A phenylalanine on a loop of the target sits in the middle of this binding site, with aromatic neighbours and acidic loops around it. The target is an Agenet domain-containing protein from rosids, possibly just one domain of it, and the binder is an 82-residue helical miniprotein.

Target sequence: MEEIYVKGDQVEVCSKEDGFLGSHFGATVLKKVPNNGSFYKVKYKNLITDEDEPQPLIEIISADELRPMPPKSLPVMFGLDDKVDAFDNDGWWVGKITGRRGNLYSVYFETTDQVLEYPLSRLRRHLDFVNGDWVSSATRQ

Starting binder: MKLKIDKETFFKIVEKFLERRELQLEEFFEEMKKKGNFTDPEIIIKFLKRQKEEFVKKLSMNAGEDPRYFEDLFDEYLEFIR

A model of the two together, with the target as the first chain:
């Protein structure tokens, strides 16, 4: 099997599991699993084991649940209905801008039907990785 | 309208979580068999304890619940399979 990722690559885990959709967790590729599948060992940047001596969490992840770290963008500001990722609970979570109050943006999360507030420093423009290309979900709006 | 995930549904989610991690669990079984005479439930419990933070953080954010609610249910699952 041809390698898509190599040791040291900065990636995000984009779970397809029911109950975990819409999250992106940063990780570093450790190695390809030597089997017929396309699986990689990754070390999470922010998740740890729940043990007496916690360690960085290492998981085996299918390539279809990995993507490269997205390119950094420098948003000047977000507008109403912009699709964003909010950094919370050690990961990025997909939401939509619904307002602004001072230096805080209101973000609506469809999965929970909740609105939470975040400063610009905890937000990034949401990008999808489709067939090797970064695509803005809101470019056509 | 968001409904709280009940215990029955939570247990099913944990079981699916394990199913998706079959390769990693197989690796873990091999490691634990080298270290001692653990029963299969003991090995699964040790594996799940390592994964608890990931599970709770991802699920609680996605469900909009206090992580302590899912931490308690997770511990109930561990006792259930003991």
């Amino acid at each position: 099997m041809e390698e898509i990722y190599v040791k040291g690559d900065q990636v995000e885990v984009c779970s397809k599991e029911d109950g975990f959709l819409g999250s992106h967790f940063g990780a570093t590729v450790l190695k390809k699993v030597p089997n017929n599948g396309s699986f990689y060992k990754v070390k999470y940047k922010n998740l740890i084991t729940d043990e007496d001596e916690p360690q960085p969490l290492i998981e085996i992840i299918s390539a279809d649940e990995l993507r490269p770290m997205p390119p950094k963008s420098l948003p000047v500001m977000f507008g109403l209905d912009d699709k964003v990722d909010a950094f919370d609970n050690d990961g990025w979570w997909v939401g939509k801008i619904t307002g602004r109050r001072g230096n805080l943006y209101s973000v609506y999360f469809e999965t929970t039907d909740q609105v939470l507030e975040y400063p610009l420093s905890r937000l990034r423009r949401h990008l999808d990785f489709v067939n090797g290309d970064w695509v803005s979900s809101a470019t056509r709006q | 309208m968001k409904l709280k995930i009940d215990k029955e549904t939570f247990f099913k989610i944990v079981e699916k979580f394990l199913e998706r991690r079959e390769l990693q669990l197989e690796e873990f079984f091999e490691e634990m068999k080298k270290k001692g005479n653990f029963t299969d439930p003991e090995i699964i419990i040790k594996f799940l304890k390592r994964q608890k933070e990931e599970f709770v953080k991802k699920l609680s954010m996605n469900a909009g619940e206090d992580p302590r609610y899912f931490e308690d249910l997770f511990d109930e699952y561990l006792e259930f399979i003991r």

The central residue is target Phe20, which the binder meets with its first and third helices. All structures and effects here are computed, from comparisons of predicted interfaces, and none is measured. Each candidate carries substitutions in the binder and is judged against the template, the best design so far.

The first candidate combines p.Arg50Gln with p.Lys58Ile and scores far below the template. Both positions lie in helix 3, where Arg50 forms a salt bridge with target Glu51, and Lys58 lies against target Phe20 and Phe25 while hydrogen bonding to Tyr44. Neither new side chain is charged. The model cannot place this binder reliably, so the loss cannot be traced to either change.

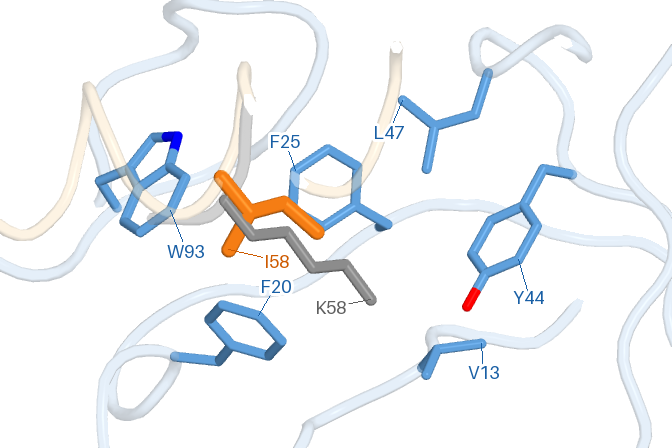
p.Lys58Ile, overlaid on the template's pose near target Phe20, Phe25 and Tyr44, with the old side chain gray, the new one orange and target residues blue. In every panel, a dashed line is a polar contact in that particular model; the text goes by what most predictions agree on, which may be fewer bonds.

With p.Arg20Lys and p.Arg50Gln, predicted affinity is lower. In helix 1, Lys20 keeps the arginine's salt bridges to target Glu17 and Glu65. Gln50 still reaches target Glu51, but through a neutral hydrogen bond, which may be a poorer match for a carboxylate. The hydrogen bonds from binder Gln51 to target Glu59 and from binder Lys58 to target Tyr44 also disappear.

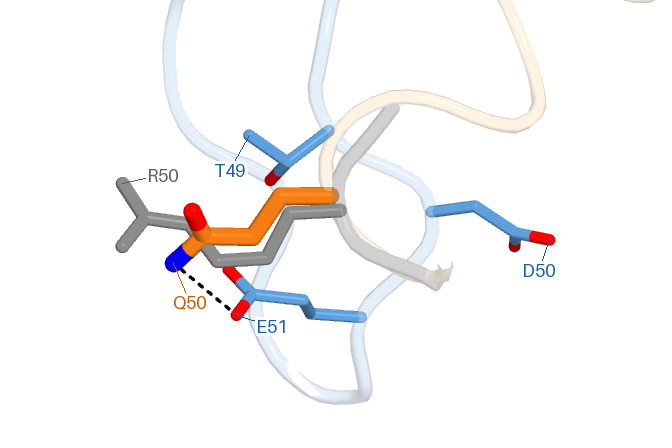
p.Arg50Gln beside target Thr49, Asp50 and Glu51.

On its own, p.Glu54Lys in helix 3 scores below the template. Glu54 hydrogen bonds to target Tyr44 but sits near the like charge of target Glu59. Lysine turns that repulsion into a salt bridge and still rests on target Leu47 and Leu57. However, the Tyr44 bond goes, as do hydrogen bonds from binder Gln24, Gln51 and Lys58. The new charge pair apparently does not repay the disturbed network.

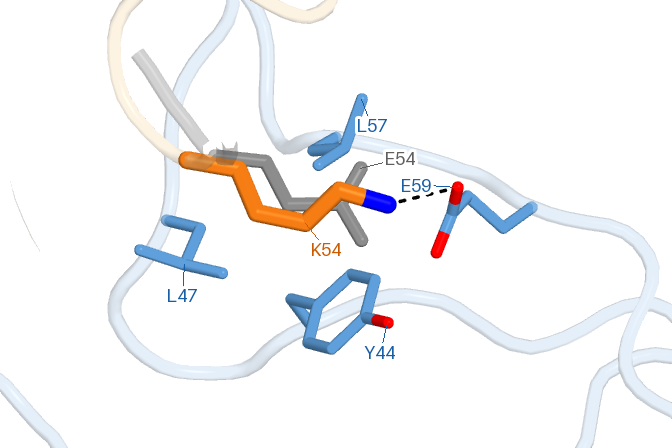
p.Glu54Lys among target Tyr44, Leu47, Leu57 and Glu59.

Pairing p.Arg20Lys with p.Glu54Lys also lowers predicted affinity. Lys54 again bridges to target Glu59, and the hydrogen bonds to target Tyr44 are again missing. Lys20 holds its salt bridge to target Glu65 but only leans on Glu17, so it offers no evident compensation.

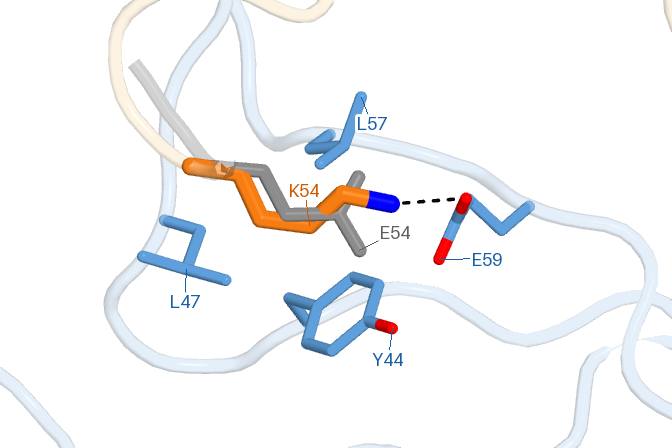
p.Glu54Lys with target Tyr44, Leu47, Leu57 and Glu59.

A candidate carrying p.Lys2Glu, p.Phe17Ile and p.Arg50Tyr falls far below the template. The original residues touch target Asp113 from a loop, Phe20 from helix 1 and Glu51 from helix 3, respectively. Positive charge is thus removed beside acidic residues, and an aromatic partner of target Phe20 is lost. Any of these could matter, but no dependable pose emerges to tell them apart.

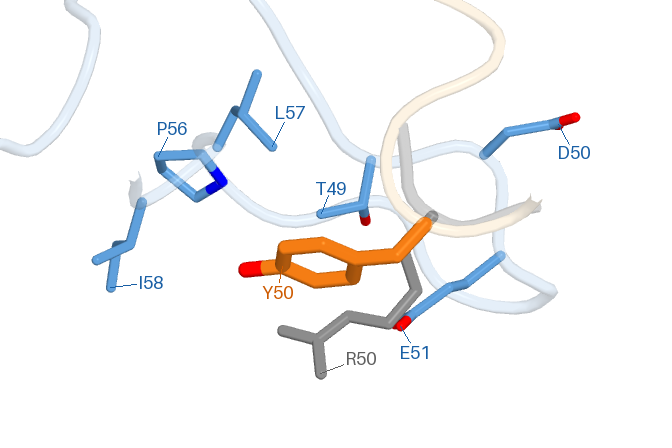
p.Arg50Tyr near target Thr49, Asp50 and Glu51.

Next, p.Lys52Arg, p.Glu53Tyr and p.Glu54Lys together score above the template. Arg52 adds a salt bridge to target Asp50, which the lysine merely touches. Glu53 sits unfavourably near target Asp90, whereas Tyr53 hydrogen bonds to it and lays its ring against target Leu47 and Ile48. Lys54 pairs with target Glu59, and binder Ser60 gains a hydrogen bond to target Asn89, although the bonds to Tyr44 are lost. Since Lys54 alone scores lower, the gain probably comes from its neighbours or from the combination. All three substitutions enter the template.

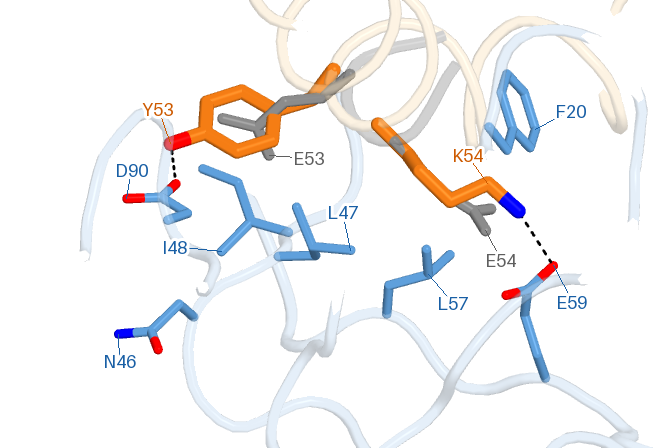
p.Glu53Tyr and p.Glu54Lys beside target Leu47, Ile48, Glu59 and Asp90.

Predicted affinity drops with p.Ile13Tyr, p.Arg50Lys and p.Ala63Ser. Tyr13, in helix 1, settles against target Asp18 and Gly19, which the isoleucine only grazes. Lys50 preserves the bridge to target Glu51, and Ser63, like the alanine, hardly reaches target Thr112. These local contacts do not explain the drop, though binder Lys57 and Ser60 both lose their hydrogen bonds to target Asn89.

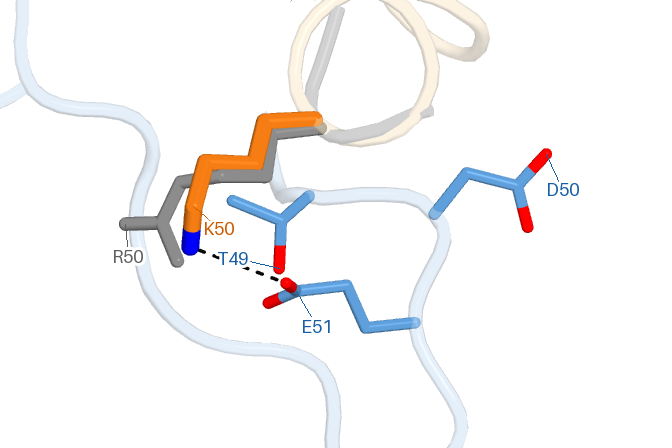
p.Arg50Lys beside target Thr49, Asp50 and Glu51.

In helix 2, p.Leu23Met with p.Gln24Arg scores far below the template. Leu23 normally rests on target Phe39, while Gln24 lies along target Glu59 and Ile60 and hydrogen bonds to the Ile60 backbone. A long arginine may fit poorly against this strand, or a flexible methionine may anchor less well. With the binder's position uncertain, both remain guesses.

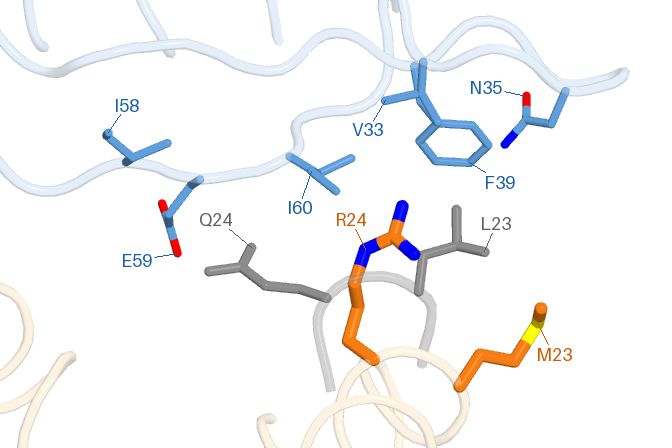
p.Leu23Met and p.Gln24Arg near target Phe39, Ile58, Glu59 and Ile60.

The single substitution p.Thr9Lys leaves predicted affinity about the same. Thr9, in helix 1, has no consistent target contact, and lysine only brushes target Asp18. Opposite charges this loosely associated are likely to contribute little, and the template keeps its threonine.

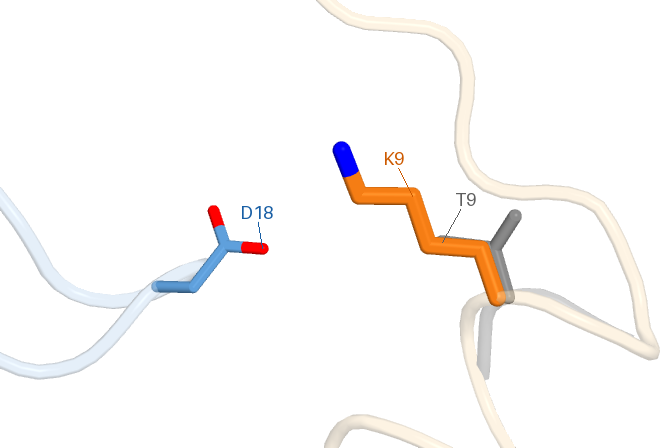
p.Thr9Lys near target Asp18.

The candidate with p.Arg50Lys and p.Tyr53Asn scores below the template. Lys50 retains the salt bridge to target Glu51. Asn53 hydrogen bonds to the backbone of target Ile48, but gives up the ring's packing and its bond to target Asp90. Binder Ser60 also releases target Asn89. The smaller side chain plausibly leaves too much surface uncovered, though its effect is not isolated.

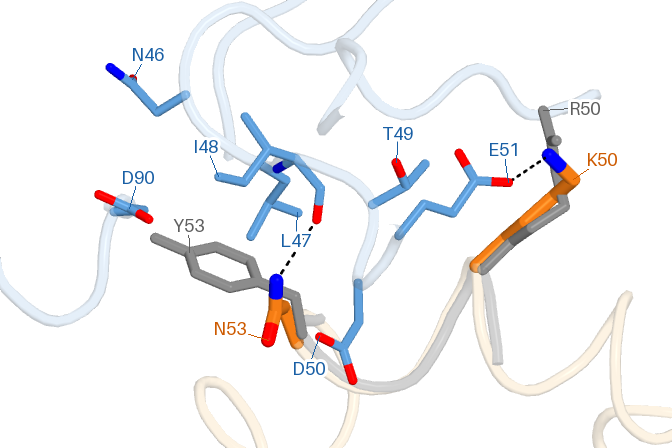
p.Arg50Lys and p.Tyr53Asn among target Leu47, Ile48, Glu51 and Asp90.

For p.Arg52Glu with p.Tyr53Leu, predicted affinity is much lower. Glu52 puts a negative charge beside target Asp50, replacing attraction with repulsion. Leu53 touches target Ile48 and Asp50, but has no hydroxyl to offer Asp90, and the binder's hydrogen bonds to target Asn89 vanish. Both changes look unsuited to these acidic loops, and their shares cannot be separated.

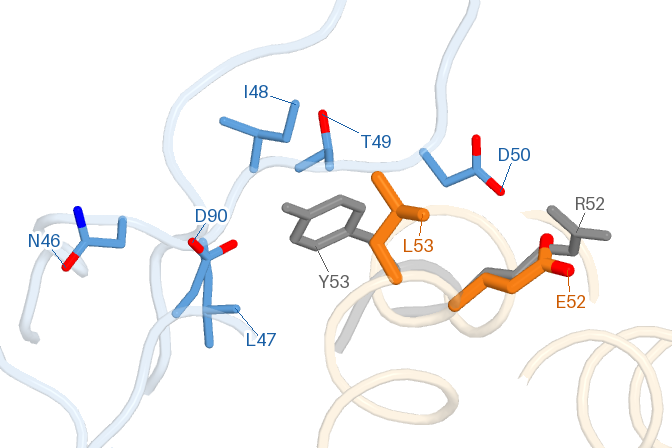
p.Arg52Glu and p.Tyr53Leu beside target Ile48, Asp50 and Asp90.

Combining p.Phe17Leu and p.Phe55Glu gives a candidate far below the template. These binder phenylalanines, from helices 1 and 3, both press on target Phe20. Leucine is smaller, and glutamate brings charge into a nonpolar contact. No reliable complex is predicted, perhaps because the cradle around that ring, or the binder's own helix packing, is disrupted.

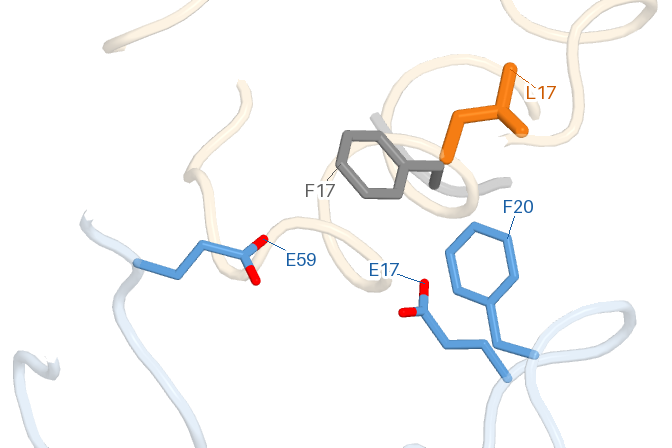
p.Phe17Leu, overlaid on the template's pose, near target Glu17, Phe20 and Glu59.

Together, p.Arg50Glu, p.Lys58Ser and p.Ser60Ala lower predicted affinity. Glu50 faces target Glu51 with like charge. Ser58 still touches target Phe20 and Trp93 but no longer reaches Phe25, and Ala60 cannot make the serine's hydrogen bond to target Asn89. Each change removes an interaction, and a new bond from binder Lys54 to target Tyr44 seems insufficient to compensate.

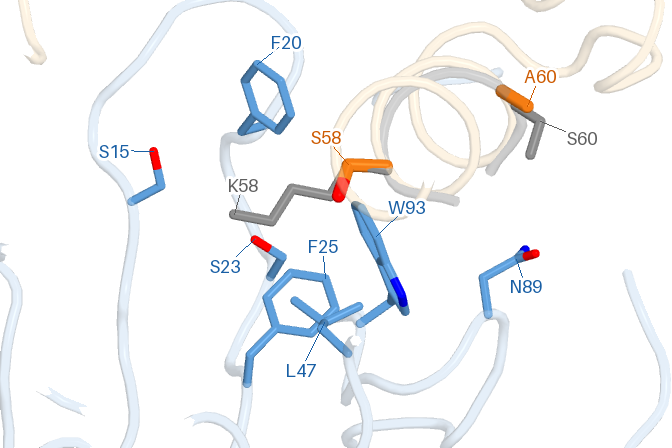
p.Lys58Ser and p.Ser60Ala near target Phe20, Phe25, Asn89 and Trp93.

With p.Arg20Lys and p.Lys58Ile, the candidate scores above the template. Lys20 keeps the bridge to target Glu65 while losing the one to Glu17. Ile58 sits against target Phe20 and Phe25, and binder Lys54 now touches Phe20 too, although the hydrogen bonds to target Asn89 lapse. A hydrocarbon side chain plausibly suits this aromatic pocket better than a charged one, especially as Lys58 has already lost its bond to target Tyr44. Both substitutions appear in earlier, lower-scoring candidates, so context seems to matter. The pair is carried forward.

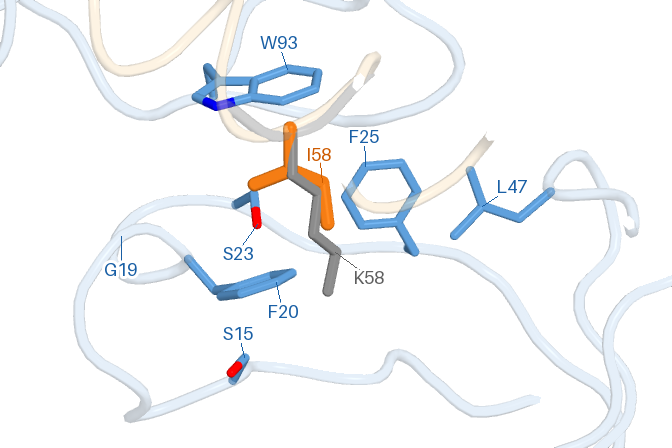
p.Lys58Ile among target Phe20, Phe25, Leu47 and Trp93.

Predicted affinity is higher with p.Met61Phe alone. Met61, in helix 3, touches target Asn89, Trp93 and Phe109. Phenylalanine keeps these partners and extends to target Asp88 and Leu116, while binder Lys57 and Ser60 regain their hydrogen bonds to Asn89. The broad, rigid ring probably fills this aromatic hollow more completely. Here the gain belongs to a single substitution, and Phe61 joins the template.

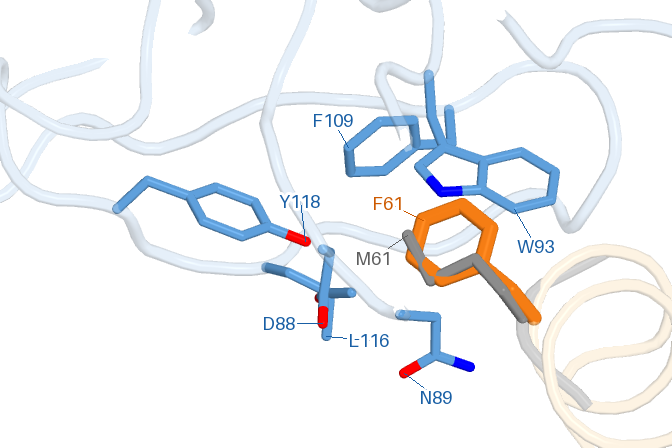
p.Met61Phe among target Asp88, Asn89, Trp93, Phe109 and Leu116.

The candidate with p.Gln24Asp scores about level with the template. The shorter aspartate still lies along target Glu59 and Ile60 and bonds to the Ile60 backbone, losing only the backbone bond to target Ile58. That bond therefore seems dispensable, and Gln24 stays in the template.

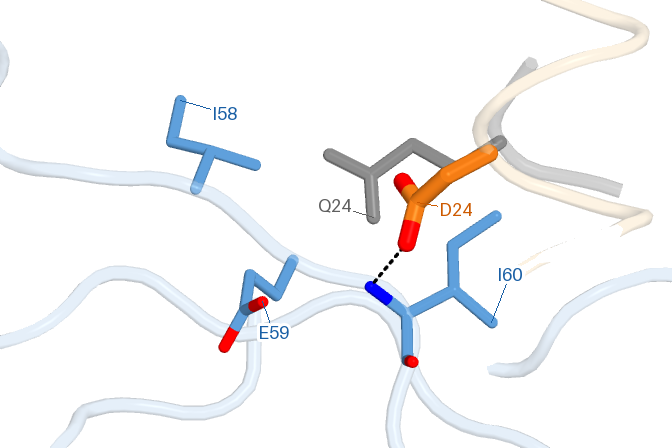
p.Gln24Asp beside target Ile58, Glu59 and Ile60.

Introducing p.Lys49Val and p.Ile58Phe into helix 3 sharply lowers predicted affinity. Lys49 scarcely contacts target Asp50, whereas Val49 forms a backbone hydrogen bond with it. Phe58 meets the same target rings as the isoleucine now does: Phe20, Phe25 and Trp93. Elsewhere, binder Lys16 loses its bridge to target Asp18, binder Tyr53 its packing on Asp90, and binder Lys54 its contact with Phe20. The larger ring may crowd the pocket and shift the helix, but the valine could also contribute.

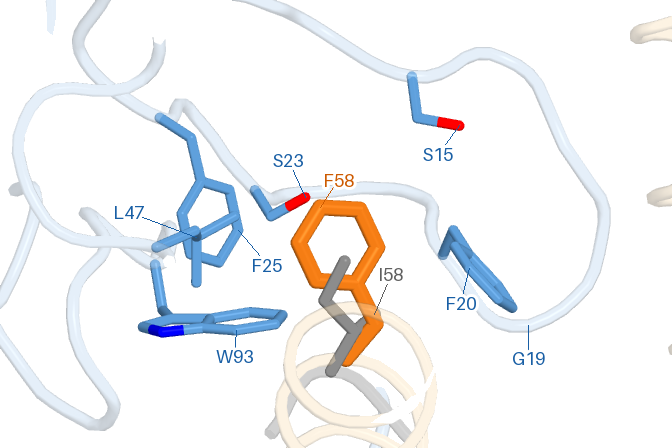
p.Ile58Phe among target Phe20, Phe25, Leu47 and Trp93.

The best design overall carries p.Arg20Lys, p.Lys52Arg, p.Glu53Tyr, p.Glu54Lys, p.Lys58Ile and p.Met61Phe. It scores far above the starting binder, and its interface is predicted with confidence.

Final binder: MKLKIDKETFFKIVEKFLEKRELQLEEFFEEMKKKGNFTDPEIIIKFLKRQRYKFVKILSFNAGEDPRYFEDLFDEYLEFIR

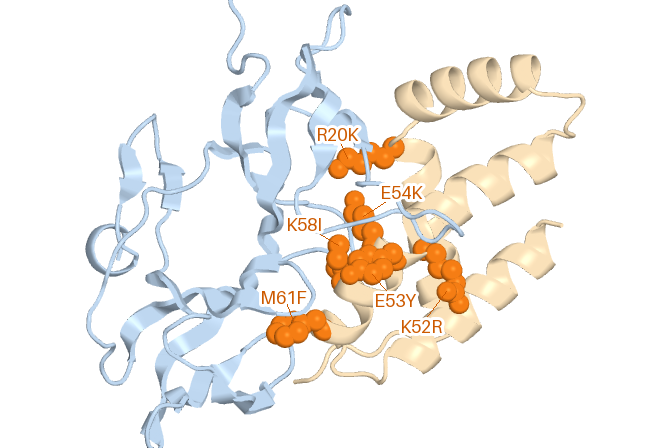
The whole final complex, with the target pale blue, the binder pale orange and side chains that differ from the start as orange spheres.

For this target, the predictions favor a nonpolar centre presented mainly by helix 3. Binder Phe17 and Phe55 enclose target Phe20, a medium-sized aliphatic residue at binder position 58 fits among target Phe20, Phe25 and Trp93, and an aromatic ring at position 61 covers target Trp93, Phe109 and Leu116. That last preference has the most direct support.

Around the centre, they favor partners for the target's acids: binder Arg52 for Asp50, Tyr53 for Asp90, and Lys20 for Glu65. Binder Lys54 pairs with target Glu59, but is favored only alongside the changes at 52 and 53. Arginine is best retained at binder position 50 and serine at 60, while position 24 accepts glutamine or aspartate against the target's backbone.

The changes to avoid, judging from combined substitutions, are acidic residues at binder positions 50 and 52, loss of the rings at 17, 53 and 55, and a very small or bulky side chain at 58. Arginine at 24 with methionine at 23 is also disfavored, and a positive charge that only skims the target, as at position 9, brings no predicted gain.